Interviewer: The target is a PspA/IM30 family protein from a Xanthomonadales bacterium: MAWWNDILHLLREEAAHHGGQLAGTEQLRQAQRVLERTTRELDDARARAEAARRRMRRAQQDLEALAAGSQGQPSYAERLTDLARALTHESELVATFDAHIERLSAVHDRLDAQLRQLQRDLDMVDTAVGAAATSRAADEHERERRPAPKRSGKTGFRQQRTQAVMDTLEDLPKRRKRDDAQ

The starting design is a 73-residue minibinder: SKEEIKKATITLVGEKSEPLRKQRKKVEKYLDKIASPDGDEDDIDDFLDFLEKNGISKNTLFVLRILLKFLIS

The predicted pose of the binder on its target:
């Protein structure tokens, strides 16, 4: 999950600096590219599993045809054994790919859900930025009562929304860290 | 071709499990029961359970079930 920590770090930096547009940040683009790479790996694993299933079906059909077919062929028992070995091999490959697909699917679905939530949270921040800009224009028209809570009331709203996004991201399950964990 | 199916089964089992290679007569006894006129799917299940206890993998059991159905049909 090292790239997830990079996303969290980027969001904190943007909140601290100012609440600019988050949707175009390079770190969010990198997270999307990681998800796309994971999707391609999943599609590749599914394609390989399907190919192995096709070979398995053919091997099973050949085994069944031979077992039901004529006797008296030279090496009939050896041919049955060879087909059974091939079918066993393809069955083992299918099981291996299915286990890999299951693992990748769980990771992919979790990452996809978290990126969707992040996008929704960032859209809420963008709406809040627009509302703050409108409120600032209205405040300038109304005349100033006192310097805003000096702590940047409008910037504070952005920072509050950004912190809510960061809190949401930190609820993700822990992953292995980079090699400093060894 | 029932004898050839039995031979293929014995070969596959012996390749996958040394204990079962040493128990060839017991393997043959199970196969003869399955191939008998009153052999049925329960006899196949009994044999596969015996093989599983002796280290035969589920993938190999899957393939053997396909072959063994031709002993009862």
């Amino acid at each position: 999950m090292a790239w997830w920590n990079d996303i969290l770090h980027l969001l904190r930096e943007e909140a601290a600096h100012h609440g600019g547009q988050l949707a175009g940040t390079e770190q969010l683009r990198q997270a999307q590219r990681v998800l796309e790479r994971t999707t391609r790996e999943l599609d590749d694993a599914r394609a390989r599993a399907e190919a192995a299933r096709r070979r398995m079906r053919r091997a099973q059909q050949d085994l069944e045809a031979l077992a039901a077919g004529s006797q008296g062929q030279p090496s009939y028992a050896e041919r049955l054994t060879d087909l059974a070995r091939a079918l066993t091999h393809e069955s083992e490959l299918v099981a291996t790919f299915d286990a890999h697909i299951e693992r990748l699917s769980a990771v992919h679905d979790r990452l996809d859900a978290q990126l969707r939530q992040l996008q929704r949270d960032l859209d809420m921040v963008d709406t809040a930025v627009g509302a703050a800009a409108t409120s600032r224009a209205a405040d300038e028209h109304e005349r100033e009562r006192r310097p805003a809570p000096k702590r940047s009331g409008k910037t504070g709203f952005r920072q509050q929304r950004t912190q809510a996004v960061m809190d949401t991201l930190e609820d993700l399950p822990k992953r292995r860290k980079r090699d400093d964990a060894q | 071709s029932k004898e050839e199916i039995k031979k293929a089964t014995i070969t596959l089992v012996g390749e996958k499990s040394e204990p079962l290679r040493k128990q060839r007569k017991k393997v043959e006894k199970y196969l003869d029961k399955i191939a008998s006129p009153d052999g049925d799917e329960d006899d196949i299940d009994d044999f596969l359970d015996f093989l599983e206890k002796n280290g035969i993998s589920k993938n190999t059991l899957f393939v053997l079930r396909i072959l063994l159905k031709f002993l009862i049909s």

How does it sit?

Designer: Its first and fifth helices lie against a helical stretch of the target. The first runs along target Tyr76 to Arg85, where binder Glu15 forms a salt bridge. The fifth covers target Met56 to Ala68 and Ala84 to Glu92. Nothing here is measured; a model predicts every structure and every effect on binding.

Interviewer: Take that as the reference, our best so far. Binder Glu15 pairs with target Arg85, and binder Val63 rests on target Ala84, Leu87 and Thr88. Suppose p.Glu15Gly+p.Val63Ile were present. Would this be a poorer binder?

Designer: Yes, it is predicted to be far poorer, with no reliable placement on the target. Glycine removes the charge pair and tends to loosen helices, while isoleucine may crowd a snug site. Either could be responsible.

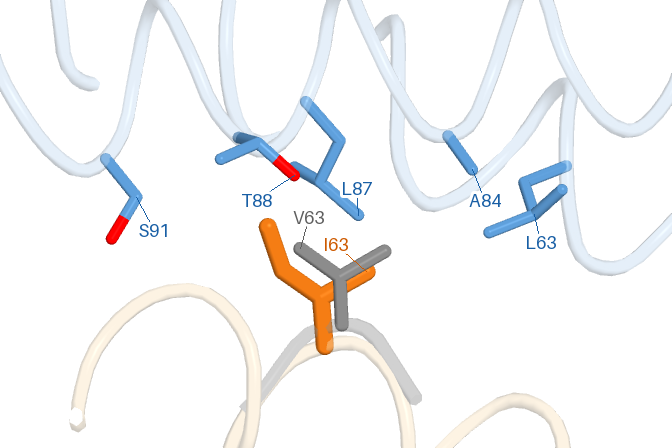
Binder p.Val63Ile, overlaid on the reference pose near target Ala84, Leu87 and Thr88, with the old side chain gray, the new one orange and target residues blue. Only one of the repeated predictions is pictured each time, with dashes for its possible hydrogen bonds; the discussion ignores those that don't recur across predictions.

Interviewer: Binder Ile5 grazes target Ala67 and Leu80. Is binding preserved, improved or reduced following p.Ile5Met+p.Glu15Ser, which also changes Arg85's partner?

Designer: Greatly reduced, the model predicts, and the pose becomes uncertain. Serine is short and uncharged, so I suspect the missing salt bridge, though methionine may contribute.

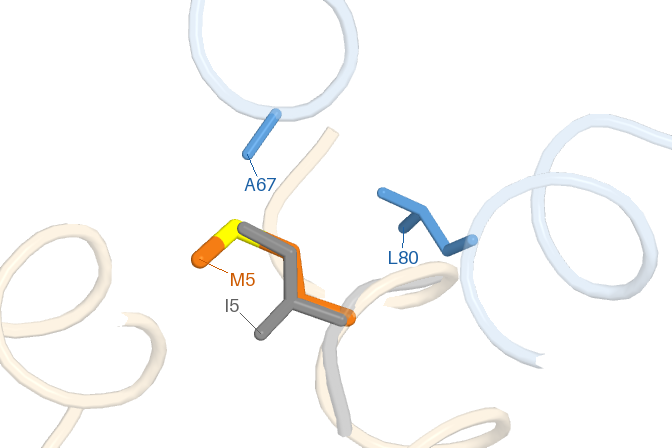
Binder p.Ile5Met, overlaid on the reference pose near target Ala67 and Leu80.

Interviewer: Binder Ala8 touches target Leu80. Binder Asn59 hydrogen-bonds to target Ser91 and lies against Glu92, while binder Phe62 covers target Met56 and Leu87. So if I introduce p.Ala8Ile+p.Asn59Asp+p.Phe62Ala, does binding go down?

Designer: Yes, predicted binding drops sharply, leaving no trustworthy pose. Alanine probably leaves a hydrophobic patch uncovered, and aspartate could repel target Glu92. Isoleucine's own effect is hidden among these.

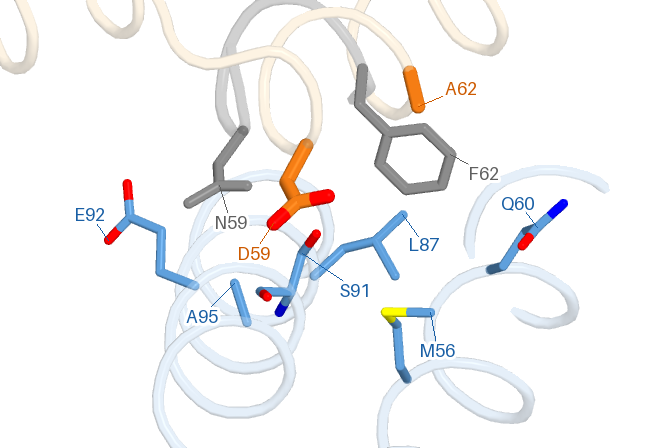
Binder p.Asn59Asp+p.Phe62Ala near target Met56, Leu87, Ser91 and Glu92.

Interviewer: The next trial alters the binder's contacts with target Arg85, Ser91 and Glu92, and Met56 and Leu87. Predict the direction in which p.Glu15Tyr+p.Asn59Arg+p.Phe62Ala shifts affinity.

Designer: Downward; computed affinity falls steeply, and no clear pose emerges. Arginine might complement target Glu92, but any benefit is probably swamped by losing both the salt bridge and the phenylalanine ring.

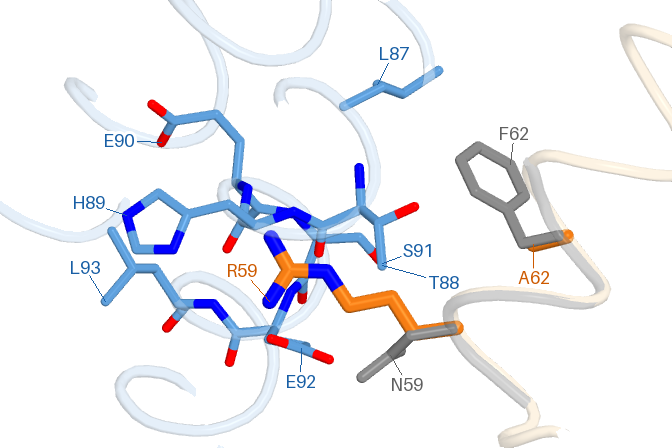
Binder p.Asn59Arg+p.Phe62Ala, overlaid on the reference pose near target Leu87, Ser91 and Glu92.

Interviewer: Binder Ala8 sits on target Leu80, and binder Gln23, in a loop, has no lasting target contact. Suppose p.Ala8Val+p.Gln23Val were present. Would the design bind more poorly?

Designer: No, it is predicted to bind better, and it becomes the reference. Binder Val8 reaches target Ala77 and Thr81 as well as Leu80, plausibly filling space that alanine leaves open. Binder Val23 stays off the interface, although an indirect contribution is possible.

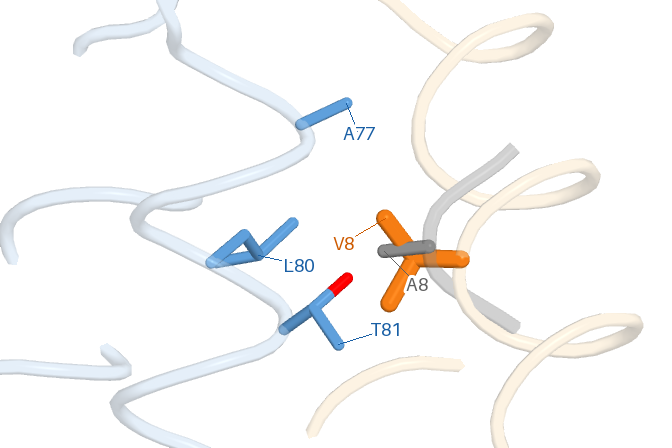
Binder p.Ala8Val near target Ala77, Leu80 and Thr81.

Interviewer: In this reference, binder Glu4 leans on target Tyr76, and binder Phe70 on target Glu64, Ala67 and Ala68. Does p.Glu4Lys+p.Phe70Leu preserve, improve or reduce binding?

Designer: It greatly reduces predicted binding, and the placement is unreliable. Small alanines leave a shallow surface that a flat ring may cover better than leucine. The charge reversal at binder position 4 could also matter.

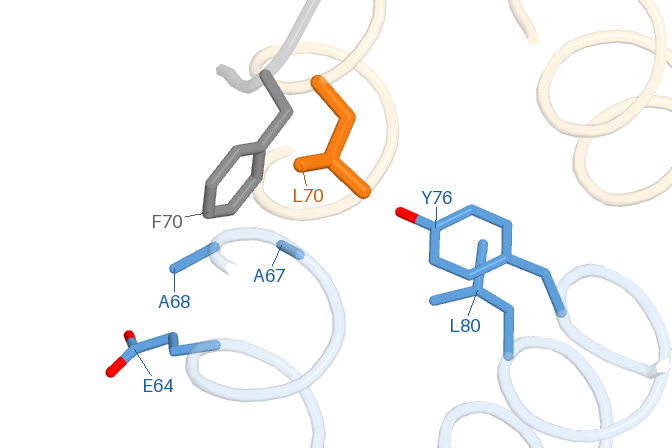
Binder p.Phe70Leu near target Glu64, Ala67 and Ala68.

Interviewer: Binder Lys7 now has no persistent contact, and Phe70 still lies on that shallow patch. If I introduce p.Lys7Glu+p.Phe70Tyr, does binding go down?

Designer: No, predicted binding holds about steady, and the reference stays. Binder Glu7 just brushes target Ala77. Binder Tyr70 keeps target Ala67 and Ala68 but no longer packs against Glu64. Retaining an aromatic ring seems sufficient here.

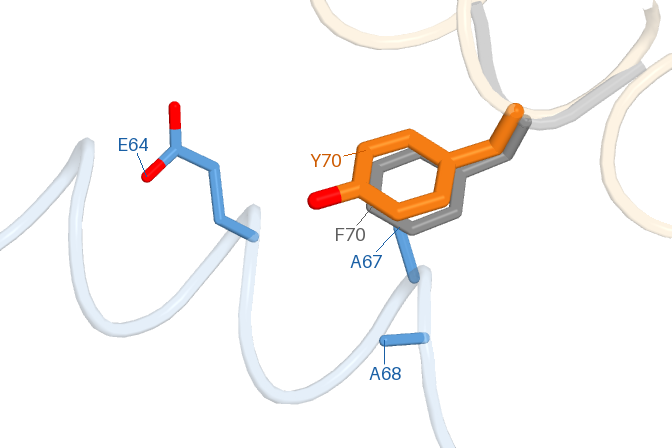
Binder p.Phe70Tyr near target Glu64, Ala67 and Ala68.

Interviewer: Binder Leu12 rests against target Ala84. Which way does p.Leu12Asn+p.Phe70Tyr, with the same change over the alanine patch, shift affinity?

Designer: Far downward in the prediction, with no dependable pose. Tyrosine is tolerated in the previous trial, so suspicion falls on asparagine, whose polar amide is a poor partner for alanine's methyl group.

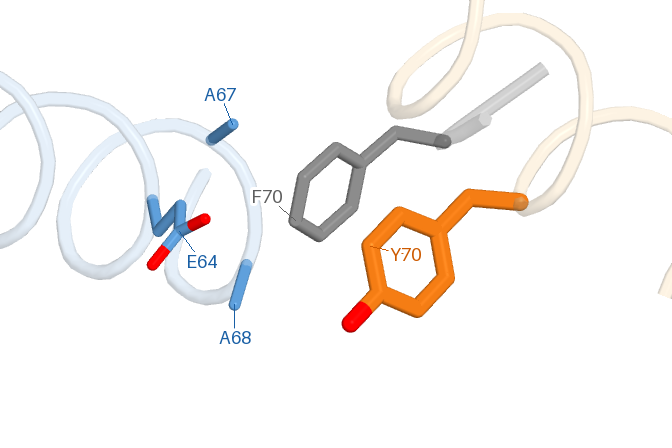
Binder p.Phe70Tyr, overlaid on the reference pose near target Glu64, Ala67 and Ala68.

Interviewer: Binder Leu12 and Val63 both touch target Ala84. Suppose p.Leu12Arg+p.Val63Ile were present. Would this be a poorer binder?

Designer: Yes, much poorer by prediction, and the model cannot place it convincingly. Arginine brings a charge to a nonpolar contact, close to the like-charged target Arg85. Isoleucine may also be too large, but it never appears alone.

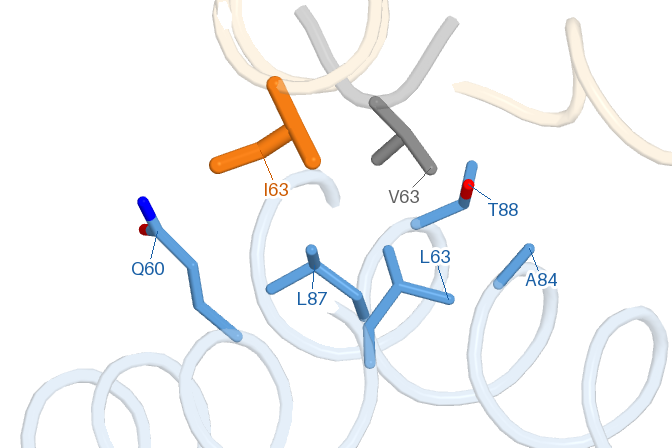
Binder p.Val63Ile, overlaid on the reference pose near target Ala84, Leu87 and Thr88.

Interviewer: Binder Ile66 lies against target Gln60 and Glu64, between Phe62 on the Met56 patch and Phe70 on the alanines. Is binding preserved, improved or reduced following p.Phe62Ser+p.Ile66Phe+p.Phe70Lys?

Designer: Predicted binding is heavily reduced, with the pose in doubt. Both original rings give way to polar side chains, and a new ring between them apparently cannot compensate, or may itself fit badly.

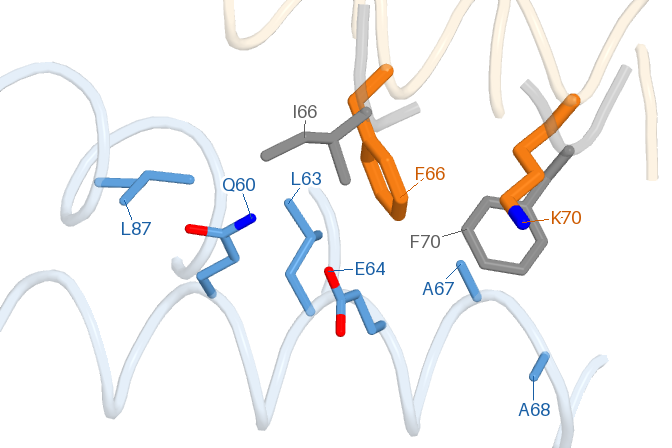
Binder p.Ile66Phe+p.Phe70Lys near target Gln60, Glu64, Ala67 and Ala68.

Interviewer: Binder Glu4 touches target Tyr76, Ile5 skims target Leu80, and Val8 sits among target Ala77, Leu80 and Thr81. So if I introduce p.Glu4Asp+p.Ile5His+p.Val8Gln, does binding go down?

Designer: Yes, it drops a long way in the model, and no firm pose remains. Shortening one side chain and making two polar probably undermines the first helix's nonpolar contact.

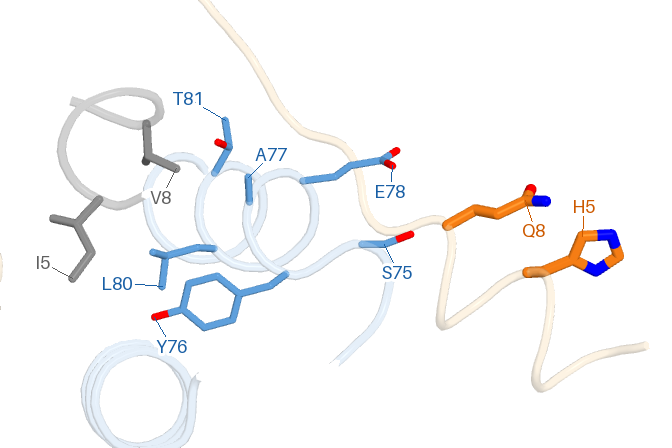
Binder p.Ile5His+p.Val8Gln, overlaid on the reference pose near target Tyr76, Ala77, Leu80 and Thr81.

Interviewer: Binder Glu4 meets target Tyr76, while binder Pro19, in the second helix, makes no regular contact. Predict how p.Glu4Ile+p.Pro19Glu shifts affinity.

Designer: Upward; predicted affinity rises, and this becomes the reference. Binder Ile4 packs against target Tyr76 and Ala77, and a hydrocarbon side chain likely suits them better than a carboxylate. Binder Glu19 remains off the interface, but replacing proline could help its helix, so the credit is uncertain.

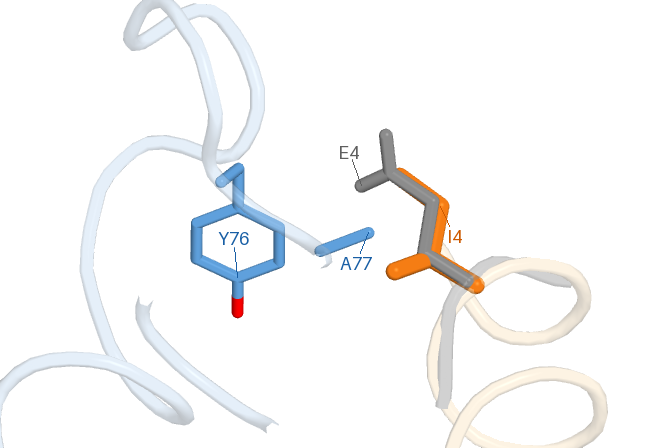
Binder p.Glu4Ile near target Tyr76 and Ala77.

Interviewer: Binder Asn59 hydrogen-bonds to target Ser91, Thr60 grazes target Thr88, and Val63 lies on target Ala84, Leu87 and Thr88. Suppose p.Asn59His+p.Thr60Glu+p.Val63Thr were present. Would binding be poorer?

Designer: No, it is expected to be better, and all three substitutions join the reference. Binder His59 keeps the bond to target Ser91 and the packing against Glu92. Binder Glu60 packs against target Thr88 and hydrogen-bonds to it. Binder Thr63, roughly valine's size, retains target Ala84 and Leu87 while hydrogen-bonding to Thr88's side chain and backbone. Satisfying that target threonine's polar groups plausibly explains the gain, though no substitution is isolated.

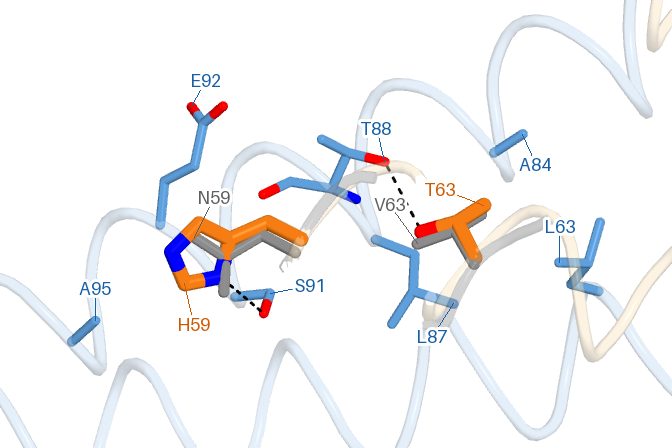
Binder p.Asn59His+p.Val63Thr near target Ala84, Leu87, Thr88, Ser91 and Glu92.

Interviewer: Binder Val8 covers target Ala77, Leu80 and Thr81, and His59 engages target Ser91 and Glu92. Is binding preserved, improved or reduced following p.Val8Ser+p.His59Ala?

Designer: Strongly reduced in the prediction, with no credible pose. Serine offers less nonpolar surface, and alanine's side chain cannot hydrogen-bond, so both helices probably lose grip.

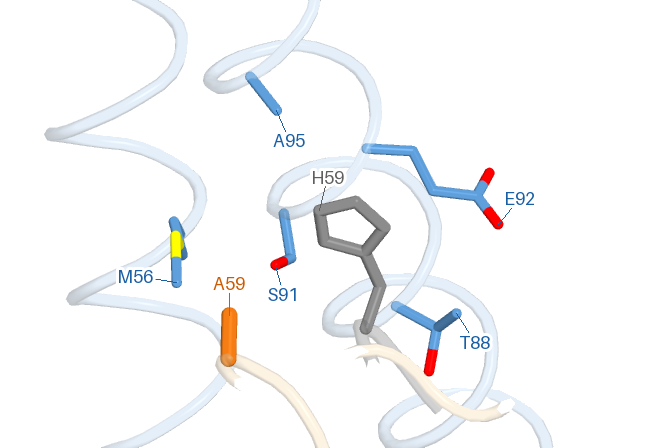
Binder p.His59Ala, overlaid on the reference pose near target Ser91 and Glu92.

Interviewer: Binder Phe62 rests on target Met56 and Leu87, and Thr63 bonds to target Thr88. If I introduce p.Phe62Thr+p.Thr63Leu, does binding go down?

Designer: Yes, modelled binding plunges, and the placement is uncertain. Threonine likely covers too little of the hydrophobic patch, while leucine gives up the hydroxyl and adds bulk where only smaller residues have fared well.

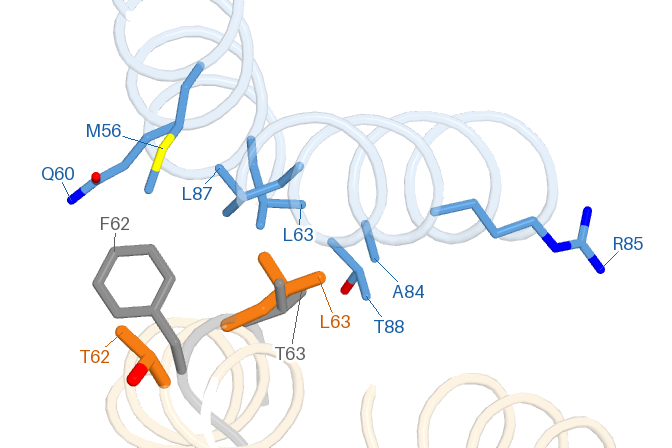
Binder p.Phe62Thr+p.Thr63Leu, overlaid on the reference pose near target Met56, Ala84, Leu87 and Thr88.

Interviewer: Binder Ile4 sits on target Tyr76 and Ala77, Glu15 pairs with target Arg85, and loop residue Ser57 brushes target Glu92. In which direction does p.Ile4Pro+p.Glu15Gln+p.Ser57Tyr shift affinity?

Designer: Steeply downward, as computed, without a settled pose. Proline may distort the first helix, glutamine lacks the charge for a salt bridge, and tyrosine may crowd the edge. Their effects cannot be separated.

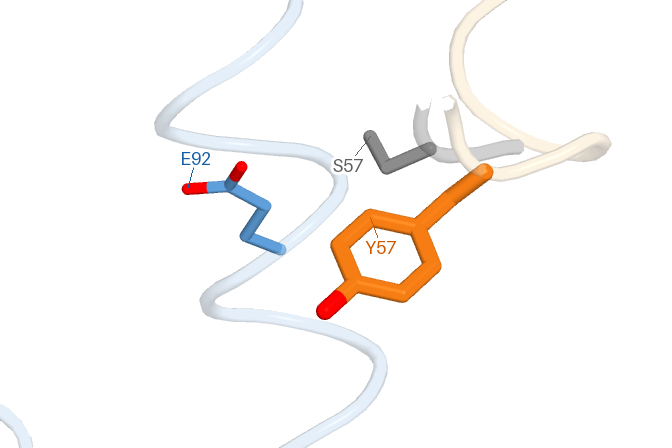
Binder p.Ser57Tyr, overlaid on the reference pose near target Glu92.

Interviewer: Which design comes out best overall?

Designer: The one carrying p.Glu4Ile+p.Ala8Val+p.Pro19Glu+p.Gln23Val+p.Asn59His+p.Thr60Glu+p.Val63Thr. It is predicted to bind far better than the start, with a confidently modelled interface. Its sequence is: SKEIIKKVTITLVGEKSEELRKVRKKVEKYLDKIASPDGDEDDIDDFLDFLEKNGISKHELFTLRILLKFLIS

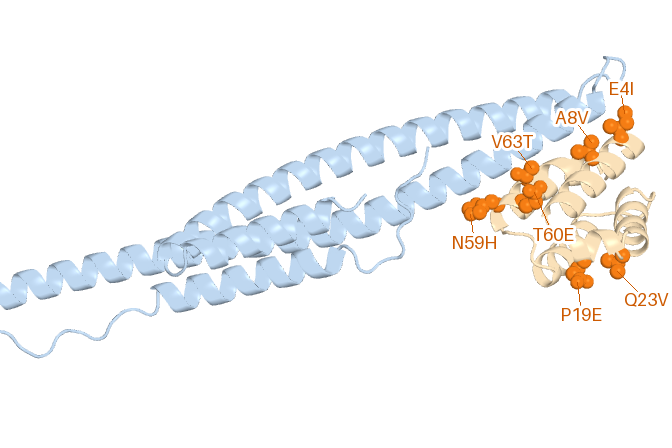
The whole final complex, with the target pale blue, the binder pale orange and side chains that differ from the start as orange spheres.

Interviewer: What does this target want from a binder?

Designer: On the binder's first helix, the predictions favor nonpolar Ile4, Val8 and Leu12 along target Tyr76 to Ala84, followed by acidic Glu15 opposite target Arg85.

On the fifth, they favor binder Phe62 over target Met56 and Leu87, and phenylalanine or tyrosine at binder position 70 over target Ala67 and Ala68. Between them, binder Ile66 meets target Gln60 and Glu64, and binder Leu67 meets target Leu63, though Leu67 is never varied. Target Ser91 and Thr88 appear to want hydrogen-bonding partners, supplied by binder His59, Glu60 and the compact Thr63.

The predictions argue against removing the charge at binder position 15, losing either aromatic ring, putting polar residues at 8 or 12, or enlarging 63. Because every trial combines substitutions, each of these preferences remains an inference.